# Exploring a nanobody against DnaJ homolog subfamily C member 13

Target, DnaJ homolog subfamily C member 13 from Culex pipiens: MASATAASAASGARENVDLECFLVTKHSWKGKYKRIFSIGSTGVSTYNLDKFDLTNRWQYNEVVSVLPNKSGNTAYEFVLNLRKDKKVDTIKLSSEYRSEILTSLLKYYKEFSDKPKHITVRTGSA

Starting nanobody, numbered sequentially along the chain: QVQLVESGGGLVQAGGSLRLSCAASGSIFGIIAMGWYRQAPGKQRELVAAILAGGGIIYADSVKGRFTLSRDNAKNTVYLQMNSLKPEDTAVYYCNVRARRSYWGQGTQVTVSS

The predicted pose of the binder on its target:
């Protein structure tokens, strides 16, 4: 409601509703971890597989870029660059559903972002 | 008022098979995942298998190759075919449907005797 917009920042974040979920592999220094990647009404989330518990959540205004990688042994990989305060964090993911994820992410980012920004989506090498 | 109704549990000898089914008593809109969890005595509830609406079927490593999850979209029903059952599969199996909120069944006991 427009009359409550200024007060909503003081009263906390709006409730997220997951809209699509995909199986992904998260690539880190410690290894590869399967996660559920969710695209929702306020941002993106990851969940663990064993209990479907939230592991991370980012608002759409925290998404800086999404970069697909399509070369050799890195097929199906994509990178999320995420802003947390003044720092940009990088999350490397892979999925056989990469095309669907990128399409859905762009769709819902445009629909639900309060102030849409250009997200860089590229096919192939970054 | 929507309720999930599980069926198909029971007692079976090791190496045997069971088929679990889960049906909603009403409509659930915005389903993003459907599947099965299980909880053995003294253990935490764990995922067995799930179908994600965006794509993919997840199986726990311990059941991969033995269990098959399927969905009948027309009936909003999910099935878990459990083959080559082992005593360690003994647990209460819970149906789960995730949408705006999570819906859980009451659970069905599966007991695998050696």
């Amino acid at each position: 409601m427009a009359s409550a917009t200024a007060a909503s920042a003081a009263s906390g974040a709006r409730e997220n509703v997951d809209l699509e979920c995909f199986l992904v592999t998260k690539h880190s220094w410690k290894g590869k971890y399967k996660r559920i990647f969710s695209i929702g009404s306020t941002g993106v989330s990851t969940y663990n597989l064993d209990k479907f518990d939230l592991t991370n959540r980012w608002q759409y205004n925290e998404v800086v870029s999404v970069l697909p990688n399509k070369s050799g042994n890195t097929a199906y990989e994509f990178v999320l660059n995420l802003r947390k305060d003044k720092k940009v964090d990088t999350i490397k993911l892979s999925s056989e559903y990469r095309s669907e994820i990128l399409t859905s992410l762009l769709k819902y980012y445009k629909e639900f972002s309060d102030k849409p920004k250009h997200i860089t989506v590229r096919t192939g090498s970054a | 008022q929507v309720q999930l109704v599980e069926s198909g549990g029971g007692l079976v000898q090791a190496g045997g098979s069971l088929r679990l089914s889960c049906a909603a008593s009403g409509s659930i809109f915005g389903i993003i995942a459907m599947g099965w969890y299980r909880q053995a005595p003294g253990k935490q509830r764990e995922l067995v298998a799930a179908i994600l609406a965006g794509g993919g079927i997840i199986y726990a490593d311990s059941v991969k190759g033995r269990f098959t999850l399927s969905r009948d979209n027309a009936k909003n029903t999910v099935y878990l075919q459990m083959n080559s059952l082992k005593p360690e599969d003994t647990a209460v199996y819970y149906c789960n449907v995730r949408a705006r909120r999570s819906y859980w069944g009451q659970g069905t006991q599966v007991t695998v005797s050696s």

All structures and binding effects described here are predicted by computation, and none is measured.

## 1. A50Y

Binder A50, in CDR2, makes no lasting contact with the target, so what happens if it becomes tyrosine?

The substitution is expected to help greatly and is carried forward. Y50 rests against target I36 and F52 and hydrogen-bonds to the backbone of target L49. Nearby, binder L52 gains contact with target F52, and binder G55 forms a backbone hydrogen bond with target C21. The larger side chain probably fills space that alanine leaves empty.

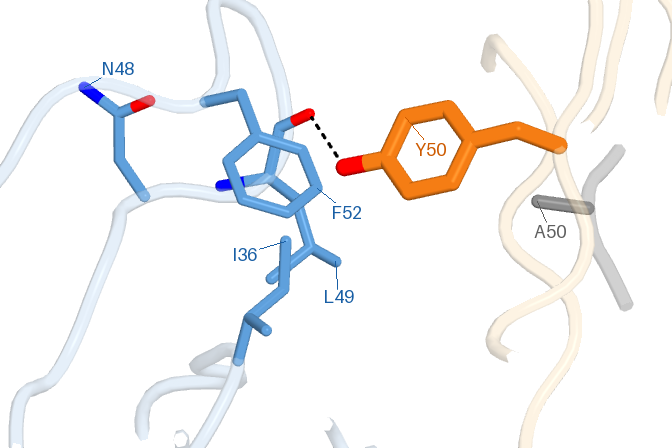
A50Y beside target I36, N48, L49 and F52, with the old side chain gray, the new one orange and target residues blue. Only one of the repeated predictions is pictured each time, with dashes for its possible hydrogen bonds; some don't hold up in repeat predictions, and the text doesn't count them.

## 2. G56L

The backbone of binder G56 hydrogen-bonds to target Y97. How does leucine fare here?

It is expected to hurt, so glycine stays. L56 lies against target F22 and Y97, but the hydrogen bond goes. The binder shifts, and its Y50 loses target I36 and L49. Making room for leucine seems to cost more than the new contacts repay.

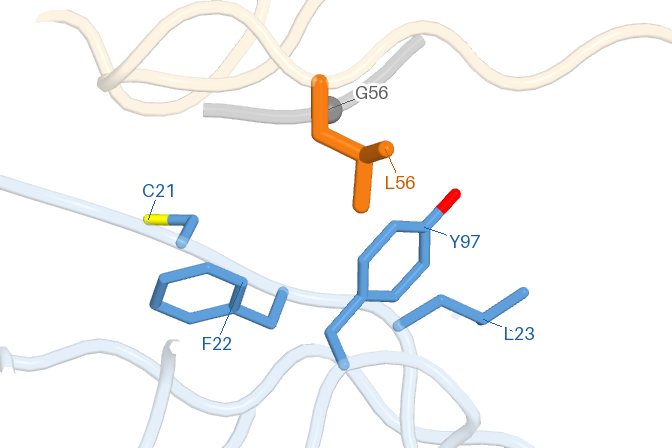
G56L with target C21, F22, L23 and Y97, the old binder overlaid on the new pose.

## 3. L52I

Binder L52 nestles among target C21, F22, L23, I36 and F52. What does its isomer, isoleucine, do?

L52I is expected to hurt badly and is dropped. No reliable binding arrangement emerges, so new contacts cannot be read. Isoleucine is similarly hydrophobic but branches closer to the backbone, which suggests that this patch selects for shape.

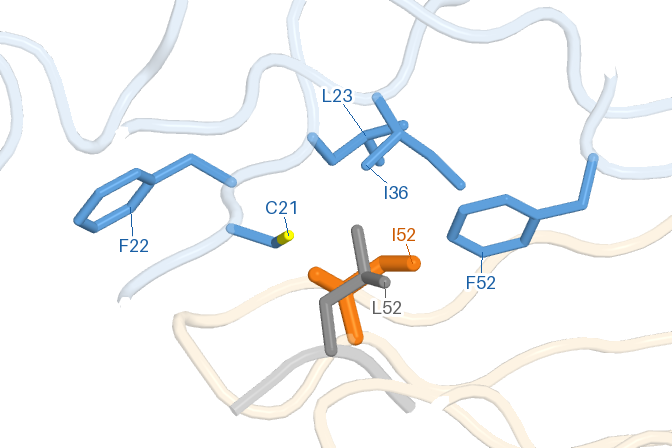
L52I with target C21, F22, L23, I36 and F52.

## 4. R100K

In CDR3, binder R100 forms a salt bridge with target E15. What follows if lysine carries the charge?

Little change is expected, and arginine remains. K100 keeps no consistent contact with the target, so the salt bridge appears to contribute little.

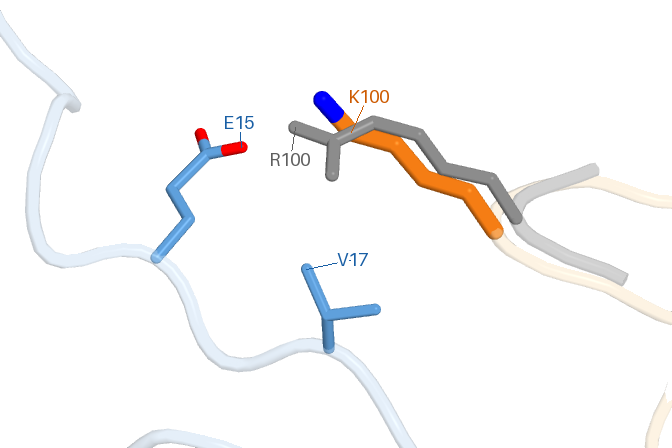
R100K near target E15 and V17.

## 5. I32F

Binder I32, in CDR1, sits against target D18, C21 and F52. How does an aromatic ring compare?

This candidate is expected to hurt severely and is set aside. Its placement on the target is too uncertain to interpret. The rigid ring may be too bulky for the space isoleucine occupies.

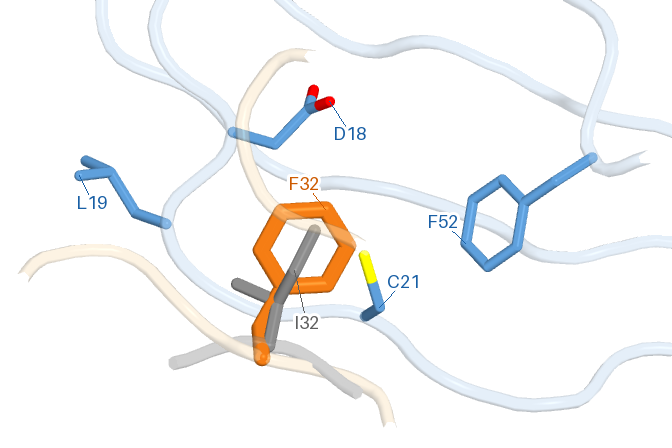
I32F with target D18, L19, C21 and F52.

## 6. I58L/R100I

Binder I58, in CDR2, touches target L23 and L49, while binder R100 pairs with target E15. What if they become leucine and isoleucine, respectively?

Together they are expected to hurt greatly, and neither is kept. L58 retains only target L49, and I100 just grazes target V17. Binder R98 gains a salt bridge with target D18, but binder Y50 loses target I36 and L49, and binder L52 loses target F52. Looser CDR2 packing may be responsible, though neither substitution is tested alone.

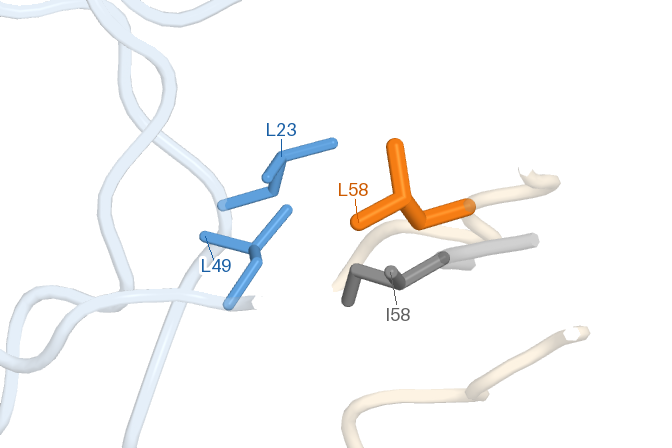
I58L with target L23 and L49.

## 7. R100Y

What does uncharged tyrosine do in place of binder R100, the partner of target E15?

It is expected to make little difference, so the best design so far stands. Y100 trades the salt bridge for contact with target V17. A positive charge seems dispensable here.

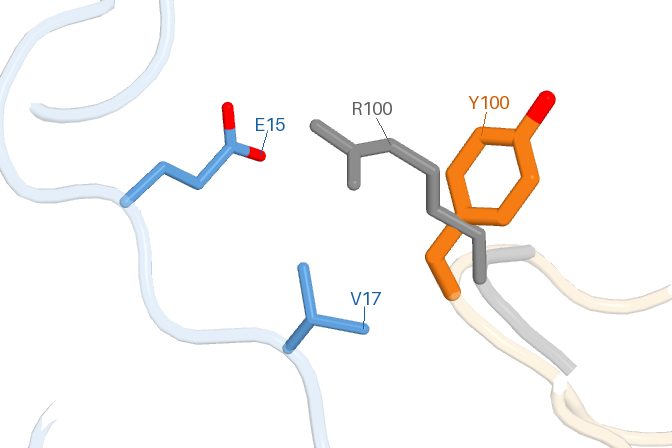
R100Y near target E15 and V17.

## 8. A53S

Binder A53, in CDR2, only brushes target C21. What comes of adding a hydroxyl group?

Serine is expected to help, and it joins Y50 in the best design so far. S53 hydrogen-bonds to the backbone of target C21. The likely benefit is a small polar group that satisfies an exposed strand backbone, as alanine's methyl cannot.

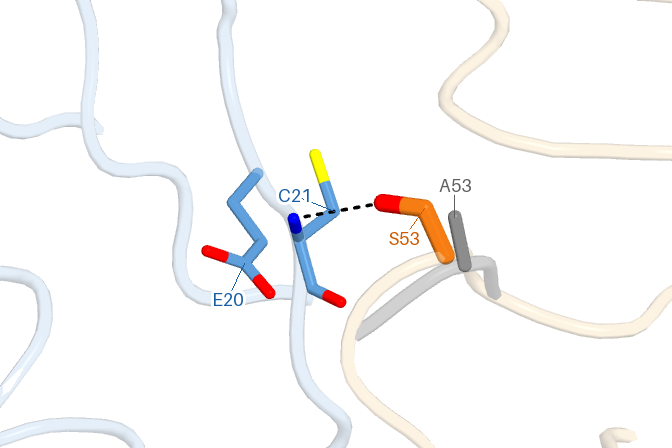
A53S beside target E20 and C21.

## 9. R100K

With S53 present, binder R100 rests on target V17. How does lysine fare in this setting?

The expected effect is again negligible, and arginine is retained. K100 makes only glancing contact with target E15. Position 100 seems to move between target loop residues without depending on either.

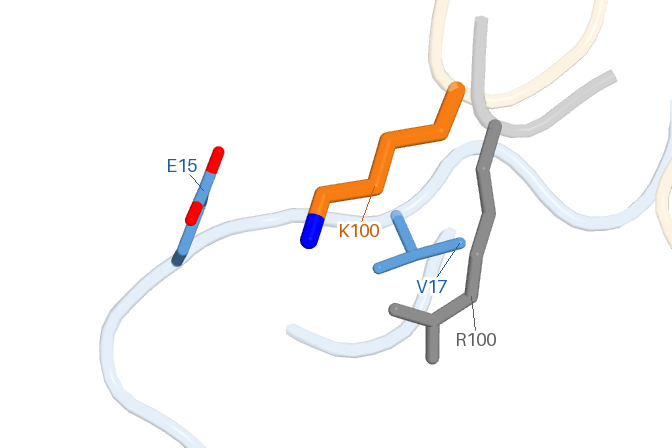
R100K with target E15 and V17.

## 10. Y50V

Binder Y50 contacts target I36 and F52 and bonds to the backbone of target L49. What happens with the smaller valine?

Y50V is expected to leave binding about the same, and tyrosine stays. V50 has no persistent target contact, and binder I32 and L52 both lose target F52. However, binder I32 picks up target L19, and binder I58 picks up target I36.

Tyrosine's ring and hydrogen bond therefore look replaceable, at least alongside S53. Perhaps bulk beyond alanine's supports the neighboring side chains, but the contacts leave this unsettled.

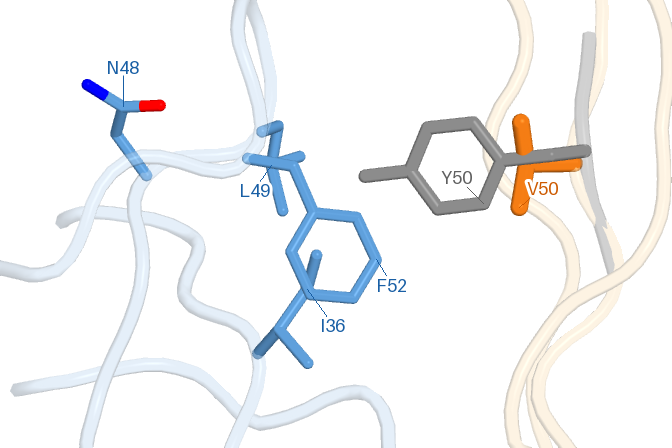
Y50V with target I36, N48, L49 and F52.

## 11. I57L/R100K

Binder I57, in CDR2, skims target L23, and binder R100 lies on target V17. What do leucine at 57 and lysine at 100 do together?

No appreciable change is expected, and neither is adopted. Each new residue reproduces its predecessor's contact, as might be expected of conservative substitutions at the margins of an interface.

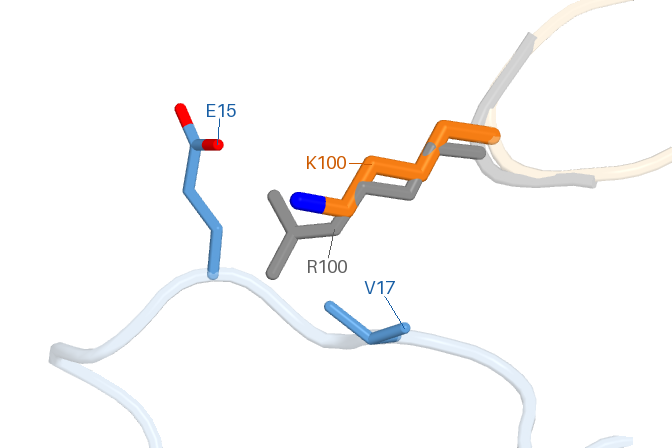
R100K near target E15 and V17.

## 12. L52K

Binder L52 still meets target C21, F22, L23, I36 and F52. What if it becomes a long, charged lysine?

The substitution is expected to hurt severely, so leucine remains. The complex cannot be modelled with confidence. Burying a charge among these nonpolar residues is probably costly, and the isoleucine result suggests that leucine's shape matters too.

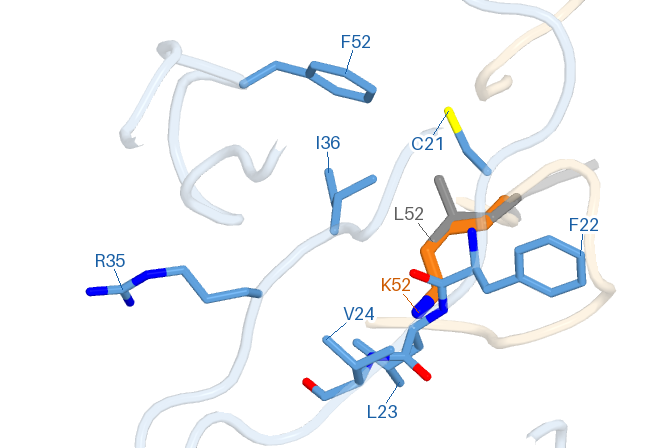
L52K overlaid on the earlier design's pose, with target C21, F22, L23, V24, R35, I36 and F52.

## 13. M34R/A99S

Neither binder M34 in CDR1 nor binder A99 in CDR3 touches the target consistently. What do arginine at 34 and serine at 99 bring?

The pair is expected to help, and both are carried forward. Neither new residue makes a stable target contact. Instead, binder I32 gains target I36 and binder A33 gains target F52, while binder Y50, L52 and R100 lose target I36, F52 and V17, respectively. The loops may settle differently, but the contacts do not clearly explain the gain, and neither substitution can be credited alone.

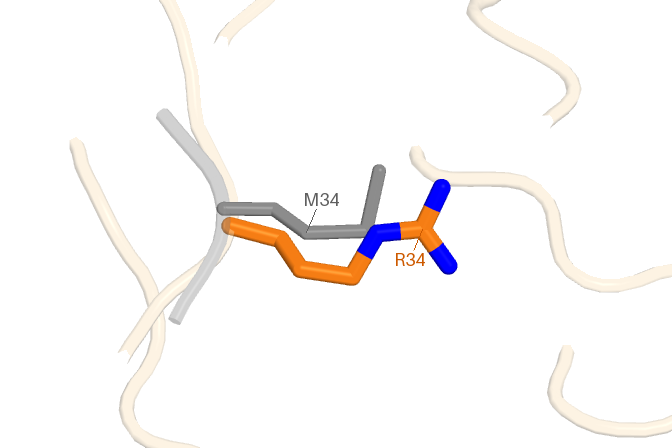
M34R, with no target residue close enough to be drawn.

## 14. G54S

Binder G54, in CDR2, shares a backbone hydrogen bond with target C21. What does serine do here?

It is expected to hurt greatly and is discarded. S54 keeps that bond, adds another to the same backbone and touches target F22. Yet the binder shifts: its G55 and Y50 lose their hydrogen bonds to target C21 and L49, and its I32 leaves target I36. The loop probably needs glycine's small size or backbone freedom.

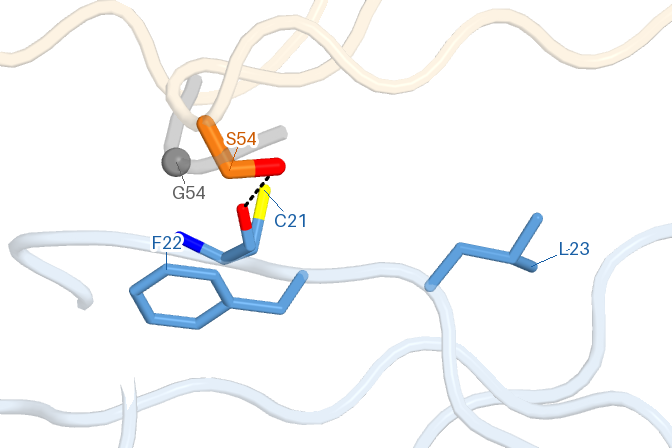
G54S with target C21, F22 and L23.

## 15. S53T

Binder S53 hydrogen-bonds to the backbone of target C21. How does threonine compare?

The swap is expected to be roughly neutral, and serine is kept. T53 makes the same bond, which suggests that the hydroxyl is what counts and the extra methyl is tolerated.

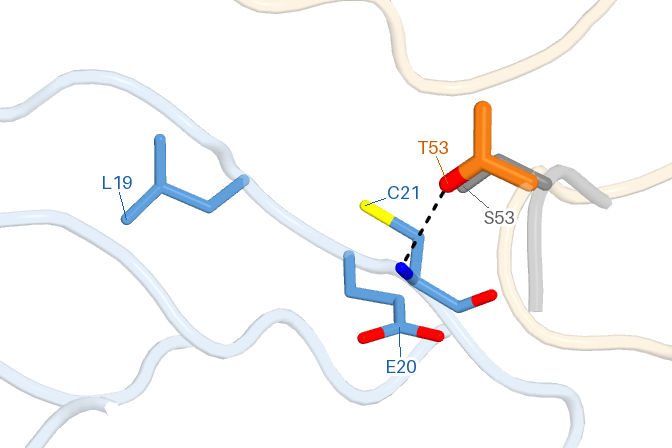
S53T beside target L19, E20 and C21.

## 16. G30D

Binder G30, in CDR1, lightly touches target V17 and D18. What is the effect of aspartate?

G30D is expected to hurt, so glycine stays. D30 only grazes target V17, D18 and L19. Binder Y50 and R100 recover contacts, but binder I32 loses target I36, binder A33 loses target F52, and binder G55 loses its bond to target C21. Repulsion from target D18 or a stiffer loop could be the cause.

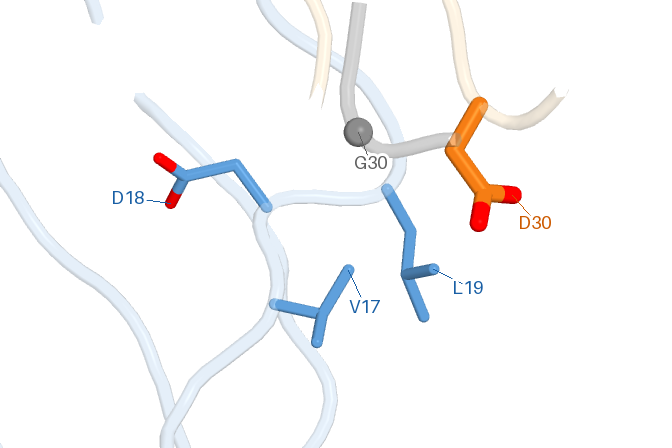
G30D near target V17, D18 and L19.

## What this target wants

The best design overall carries M34R/A50Y/A53S/A99S. It is predicted to bind far better than the starting nanobody, with a confidently modelled interface.

Final sequence: QVQLVESGGGLVQAGGSLRLSCAASGSIFGIIARGWYRQAPGKQRELVAYILSGGGIIYADSVKGRFTLSRDNAKNTVYLQMNSLKPEDTAVYYCNVRSRRSYWGQGTQVTVSS

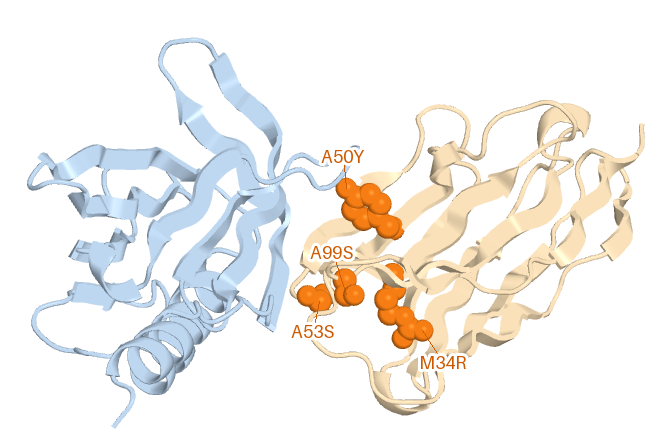
The final complex, with the target pale blue, the binder pale orange and side chains that differ from the start as orange spheres.

The predictions favor a CDR2 that follows the target strand from C21 to L23. Binder glycines 54 and 55 hydrogen-bond to that strand, glycine 56 reaches target Y97, and a serine or threonine hydroxyl at 53 engages the backbone of target C21.

They also favor closely fitted hydrophobic side chains on the binder: leucine at 52 against target C21, F22, L23 and I36, and isoleucine at 32 against target D18, C21, I36 and F52. Binder I58 covers target L23 and L49, and binder A33 and R98 add contact with target F52. Position 50 does well with tyrosine or valine, R34 and S99 are supported only as a pair, and position 100 accepts arginine, lysine or tyrosine.

The predictions argue against isoleucine or lysine at binder position 52, phenylalanine at 32, the I58L/R100I combination, and the substitutions tried at glycines 30, 54 and 56. On this surface, an added contact seems worth little if it displaces the rest of the binder.